Interviewer: The target is a glutaredoxin family protein from a Gammaproteobacteria bacterium: MASFWFSSLNKLILLTGKDCPLCDKAKSLFAEIDIGQLKLEELDIYSKRLYLDKYWDKIPVVLLQEKELCWPFESKDILEILDRNIKEI

The starting nanobody, numbered sequentially, is: QVQLVESGGGSVQAGGSLRLSCAASGYTDSIAFMAWFRQAPGKGDERVAVIFIRDGSTNYADSVKGRFTISQDNAKNTVYLQMNSLKPEDTALYYCASGTPPHSEVRSINWGQGTQVTVSS

In silico complex, binder last:
């Protein structure tokens, strides 16, 4: 059986960077919540030019499909984008 | 403001070596990282290597691990990309980036214009 590619619908991305205390706080928020079937992927902003140009001064940033959640945010804000995503499926 | 100037590109046969340089000038005291990207025809940009200036830590694209080495000379505000065992698929415009830490008072991301590397079979 061929391996199934996970779609962007199943991927919750946390954009981070080196030496980013706010990013550490964002990681702590994810420890407080249940993301269900989604898989949290931590990506650094240095990996793509698009990330550097768009998000360098906005990290930590949560991405889910077309939604973005830029700092500042709390656990409730993360849960809200997760809930909206479930309803839209 | 930081200006970045790349040099060292050129044409080389497969298996050969080149050393690229990226010299930073201007307001360089706040640079936290320098990185090499490349753009080949028909492909998107690829981050080749990054070096973090304070601690010297590095990261590489899987496609170049073991063949390319990024290094720094802080006295000259310059980073280098030593490229060994070059392949035709390494043919690209190589350009560098630098930036300050996220959320710093001095906020800049700067891009160089690039230097062409052509690897013939």
């Amino acid at each position: 059986m061929a391996s199934f590619w996970f779609s962007s619908l199943n991927k919750l991305i946390l954009l981070t960077g080196k030496d980013c205390p706010l990013c550490d706080k964002a990681k702590s928020l994810f420890a407080e919540i249940d993301i269900g079937q989604l898989k949290l992927e931590e990506l650094d902003i240095y990996s793509k030019r698009l990330y550097l140009d768009k998000y360098w001064d906005k990290i930590p940033v949560v991405l889910l499909q077309e939604k973005e959640l830029c700092w500042p945010f709390e656990s409730k804000d993360i849960l809200e984008i997760l809930d909206r995503n479930i309803k839209e499926i | 403001q930081v200006q970045l100037v790349e040099s060292g590109g050129g044409s080389v046969q497969a298996g050969g070596s080149l050393r690229l340089s990226c010299a930073a000038s201007g307001y360089t005291d706040s640079i936290a990282f320098m990185a090499w990207f490349r753009q080949a025809p028909g492909k998107g940009d690829e981050r080749v290597a990054v070096i973090f200036i304070r601690d010297g830590s590095t990261n590489y694209a899987d496609s170049v691990k073991g063949r390319f080495t990024i290094s720094q000379d802080n006295a000259k505000n310059t980073v280098y990309l030593q490229m060994n065992s070059l392949k035709p698929e390494d043919t690209a415009l190589y350009y560098c980036a630098s930036g300050t830490p996220p959320h710093s008072e001095v906020r800049s991301i700067n891009w160089g214009q690039g230097t062409q590397v052509t690897v013939s079979s």

Designer: All structures and effects here are computed, from an assessment of the predicted interface, rather than measured.

Interviewer: What does p.Ala32His + p.Arg107Gly do?

Designer: Ala32 in CDR1 has no steady contact, while Arg107 in CDR3 lies against target Trp56 and salt-bridges target Asp57. The pair is predicted to improve binding and becomes the parent. His32 rests on target Asp19 and hydrogen-bonds to target Tyr46, while Gly107 only grazes Trp56. The histidine may outweigh the lost salt bridge, but neither swap is tested alone.

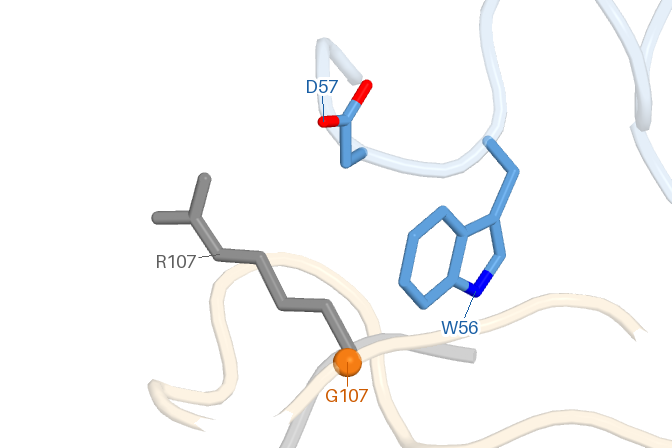
p.Arg107Gly by target Trp56 and Asp57, with the old side chain gray, the new orange and target residues blue. The close-ups each come from a single predicted structure, whose polar contacts are dashed; the description keeps to bonds found in a majority of the models.

Interviewer: And p.Asp55Ser, in CDR2?

Designer: Asp55 forms a salt bridge with target Lys18. The calculation favors the swap, so it is carried forward. Ser55 hydrogen-bonds to target Asp19, probably a more comfortable neighbor for a neutral hydroxyl than for another acid. Contacts also change elsewhere: framework Asp45 gains a salt bridge with target Arg49.

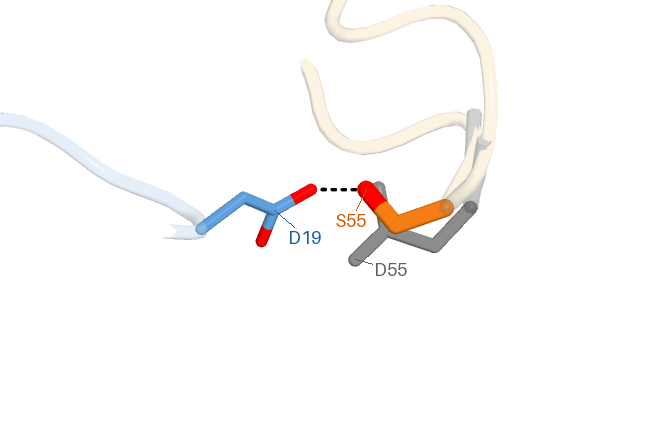
p.Asp55Ser by target Asp19, with the old binder laid onto the new pose.

Interviewer: What about p.Thr100Val + p.Ile109Tyr, in CDR3?

Designer: Thr100 brushes target Trp56, and Ile109 sits against target Leu52 and Trp56. This is a predicted gain, and both swaps join the parent. Val100 remains marginal. Tyr109 keeps both hydrophobic partners and also reaches target Asp53, packing and hydrogen-bonding there. A hydroxyl-tipped ring seems suited to a greasy patch with an acidic edge.

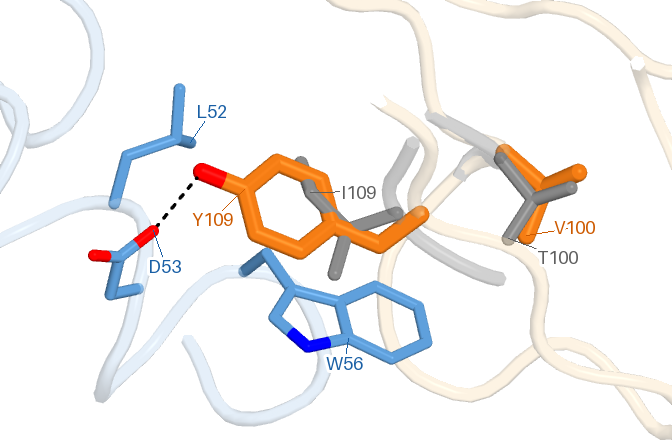
p.Ile109Tyr and p.Thr100Val with target Leu52, Asp53 and Trp56.

Interviewer: How does p.Phe33Leu fare?

Designer: Phe33 in CDR1 nestles against target Tyr46 and Leu52. Leucine is predicted to be very harmful, and the parent stays. The model cannot place this variant reliably. Leucine is hydrophobic too, so the ring's size and flat shape probably matter.

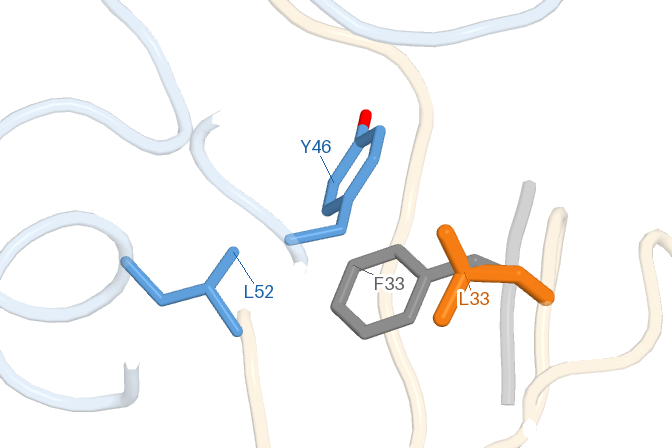
p.Phe33Leu with target Tyr46 and Leu52.

Interviewer: Take p.Ser55Phe + p.Tyr109His next.

Designer: Ser55 hydrogen-bonds to target Asp19, and Tyr109 spans target Leu52, Asp53 and Trp56. The variant is strongly disfavored by the calculation. Phe55 leans on Asp19 without a hydrogen bond. His109 bonds to Asp53 and Trp56 but leaves Leu52. Either a greasy ring beside an acid or the reduced packing could be responsible.

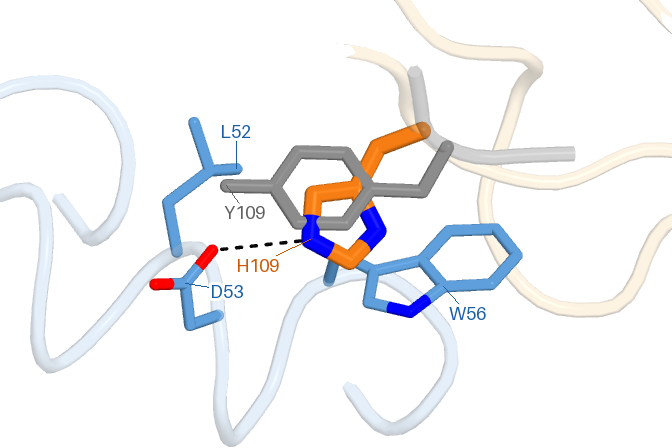
p.Tyr109His with target Leu52, Asp53 and Trp56.

Interviewer: And p.Phe33Trp + p.Tyr109Phe?

Designer: Phe33 covers target Tyr46 and Leu52, and Tyr109's hydroxyl reaches target Asp53. By the model, this variant is much less likely to bind. Trp33 keeps both partners, but binder His32 loses its bond to Tyr46. Phe109 holds target Leu52 and Trp56 without Asp53. The missing hydroxyl and the bulkier ring are both plausible causes.

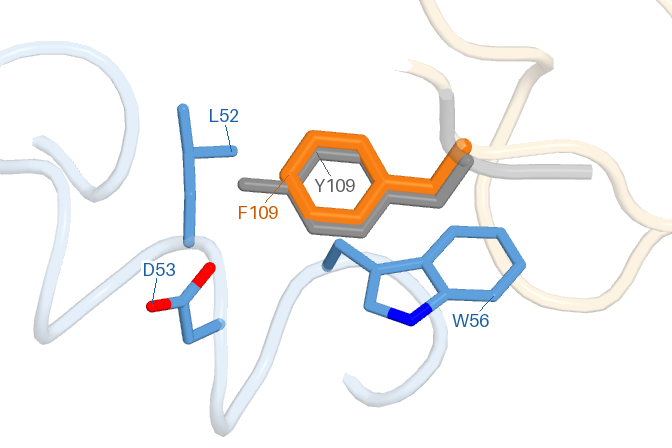
p.Tyr109Phe with target Leu52, Asp53 and Trp56.

Interviewer: What happens with p.Ser55Thr + p.Tyr109Ile?

Designer: The parent's residues hydrogen-bond to target Asp19 and Asp53, respectively. A large loss is predicted. Thr55 finds no steady partner despite its hydroxyl, and Ile109 touches only target Leu52 and Trp56. Losing both bonds may explain it, along with binder His32 and Arg47 releasing their bonds to target Tyr46.

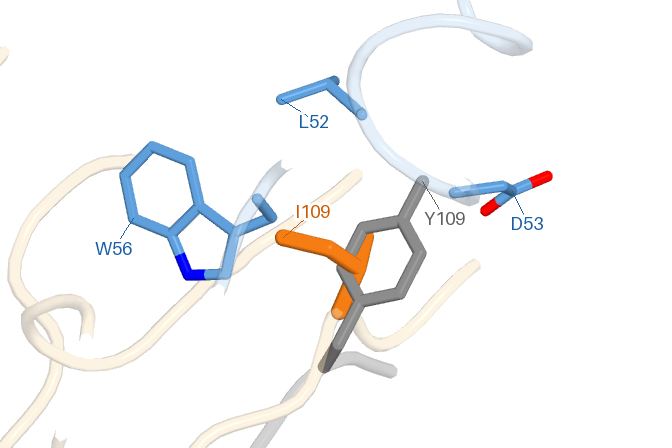
p.Tyr109Ile with target Leu52, Asp53 and Trp56.

Interviewer: How about p.Gly107Glu + p.Tyr109Asn?

Designer: Gly107 hardly meets target Trp56, whereas Tyr109 lies across it and target Leu52 and Asp53. The swaps are predicted to impair binding severely. Glu107 makes no lasting contact, and Asn109 keeps only Trp56. Asparagine is probably too short and polar to cover the patch, though the glutamate may contribute.

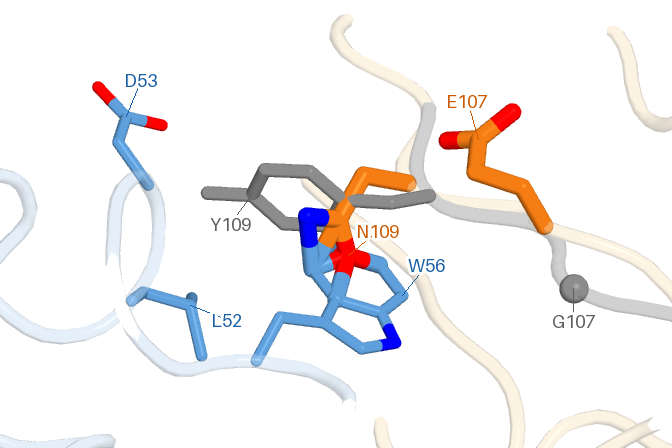
p.Tyr109Asn and p.Gly107Glu with target Leu52, Asp53 and Trp56.

Interviewer: What of p.His32Leu + p.Pro102Tyr?

Designer: His32 engages target Asp19 and Tyr46, and Pro102 in CDR3 tucks against target Asp57 and Ile59. The calculation heavily disfavors the pair and yields no dependable pose. Leucine cannot make histidine's hydrogen bond, and tyrosine lacks proline's compact rigidity, so either might be to blame.

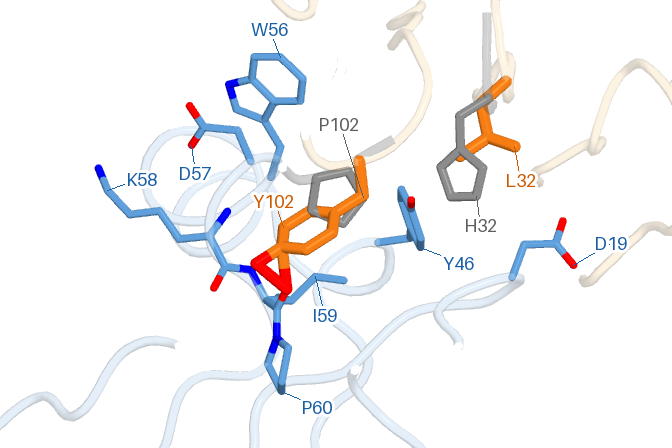
p.Pro102Tyr and p.His32Leu with target residues including Asp19, Tyr46, Asp57 and Ile59.

Interviewer: And p.Ser57Pro + p.Pro102Ala?

Designer: The binder's Ser57, in CDR2, touches target Lys18, and Pro102 meets the target's Asp57 and Ile59. Together the swaps are predicted to be very harmful. Pro57 still touches Lys18, but Ala102 loses Ile59 and the pose shifts. Adding one proline and removing another could reshape either loop.

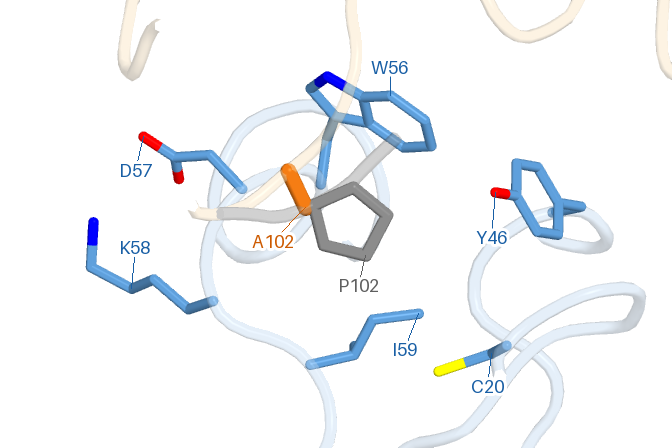
p.Pro102Ala with target residues including Trp56, Asp57, Lys58 and Ile59.

Interviewer: Where does p.Phe52Tyr + p.Tyr109Thr land?

Designer: The binder's Phe52, in CDR2, rests on target Lys18 and Tyr46, while Tyr109 covers the target's Leu52, Asp53 and Trp56. The result is a steep predicted loss, with no trustworthy pose. Threonine presumably cannot match tyrosine's reach, but this variant doesn't separate the swaps.

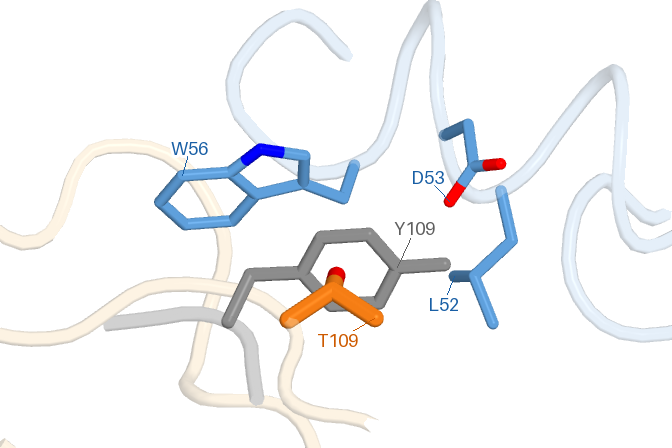
p.Tyr109Thr with target Leu52, Asp53 and Trp56.

Interviewer: What does p.Phe33Pro do?

Designer: It replaces the ring lying against target Tyr46 and Leu52. The model makes binding far less likely and cannot settle on a placement. As with leucine, the aromatic surface is gone, and proline may also distort the backbone.

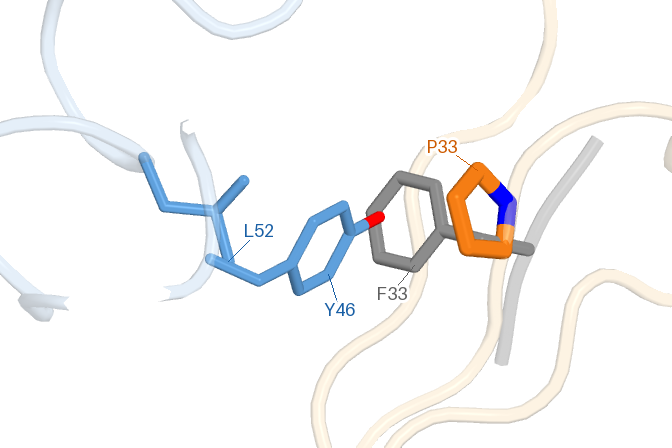
p.Phe33Pro with target Tyr46 and Leu52.

Interviewer: And p.Gly107Arg + p.Tyr109Ile, restoring two starting residues?

Designer: Gly107 skims target Trp56, and Tyr109 packs there while bonding to target Asp53. The reversal is strongly disfavored by the calculation. No reliable pose emerges, so there are no contacts to explain it, although isoleucine cannot supply that hydrogen bond.

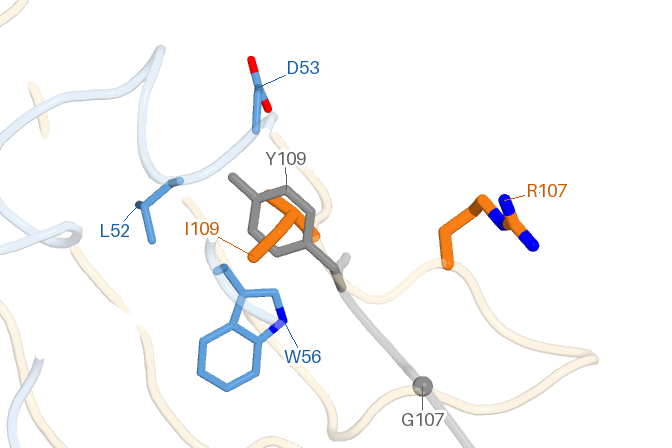
p.Tyr109Ile and p.Gly107Arg with target Leu52, Asp53 and Trp56.

Interviewer: How does p.Phe52Tyr + p.Gly107Val compare?

Designer: Phe52 contacts target Lys18 and Tyr46, and Gly107 scarcely reaches target Trp56. This is predicted to impair binding, plainly though less severely. Tyr52 keeps both partners and Val107 now presses on Trp56, so the contacts don't explain the loss.

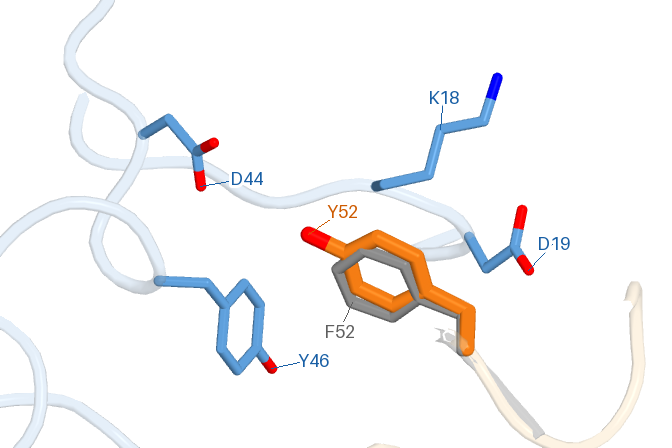
p.Phe52Tyr with target Lys18, Asp19, Asp44 and Tyr46.

Interviewer: What about p.Pro102Gln + p.Tyr109Asn?

Designer: Pro102 sits on target Asp57 and Ile59, and Tyr109 on target Leu52, Asp53 and Trp56. The predicted loss is large, and the binder's position becomes uncertain. Both swaps trade a ring for a polar amide, probably a poor match for these partly hydrophobic surfaces.

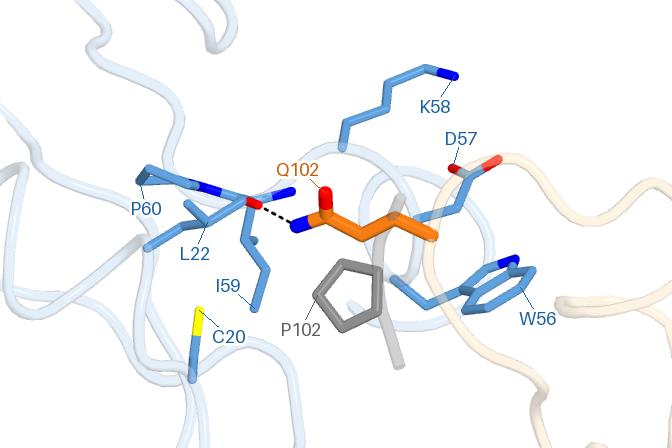
p.Pro102Gln with target residues including Leu22, Asp57, Lys58 and Ile59.

Interviewer: And p.Tyr109Ile alone?

Designer: Tyr109 packs against target Leu52, Asp53 and Trp56, with a hydrogen bond to Asp53. By the model, the variant is much less likely to bind. Ile109 retains Leu52 and Trp56 but loses Asp53. Farther away, binder Asp45, Arg47 and Ser55 lose their polar links to target Arg49, Tyr46 and Asp19. This isolates the tyrosine's value and suggests it helps steady the wider interface.

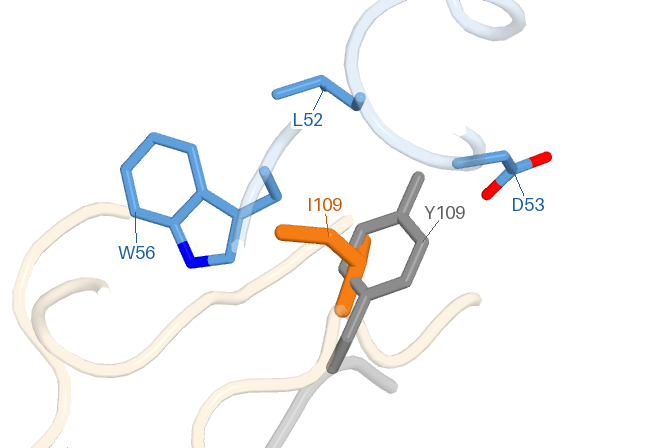
p.Tyr109Ile with target Leu52, Asp53 and Trp56.

Interviewer: Which design comes out best overall?

Designer: The parent, carrying p.Ala32His + p.Asp55Ser + p.Thr100Val + p.Arg107Gly + p.Ile109Tyr. The calculation greatly favors it over the start and models its interface with confidence.

Its sequence is: QVQLVESGGGSVQAGGSLRLSCAASGYTDSIHFMAWFRQAPGKGDERVAVIFIRSGSTNYADSVKGRFTISQDNAKNTVYLQMNSLKPEDTALYYCASGVPPHSEVGSYNWGQGTQVTVSS

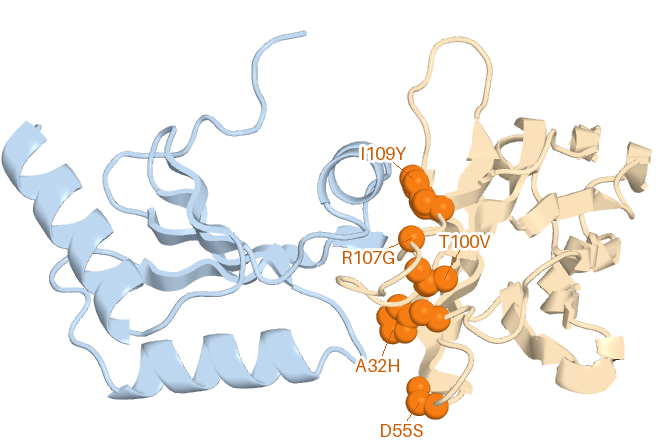
The whole final complex, target pale blue and binder pale orange, with side chains that differ from the start as orange spheres.

Interviewer: So what does this target want from a binder?

Designer: The predictions favor aromatic rings on its hydrophobic patches, with hydrogen bonds around the edges. Single swaps give the clearest support to three binder residues: Phe33 against target Tyr46 and Leu52, Tyr109 across target Leu52, Asp53 and Trp56, and a small, neutral Ser55 beside target Asp19.

Paired swaps give weaker support to binder His32 bonding to target Tyr46, Phe52 on target Lys18 and Tyr46, Pro102 against target Ile59, and Gly107. The modelled interface also uses binder His103 against target Leu22, Lys58 and Trp71, and framework Phe37, Asp45, Tyr95 and Trp111 around target Arg49, though none of these is varied.

The predictions argue against giving up the ring at binder position 33, putting an acid back at 55, or replacing Tyr109 with something that offers only packing or lacks its reach. They also caution against trusting added contacts, since a variant can touch more of the target and still be disfavored.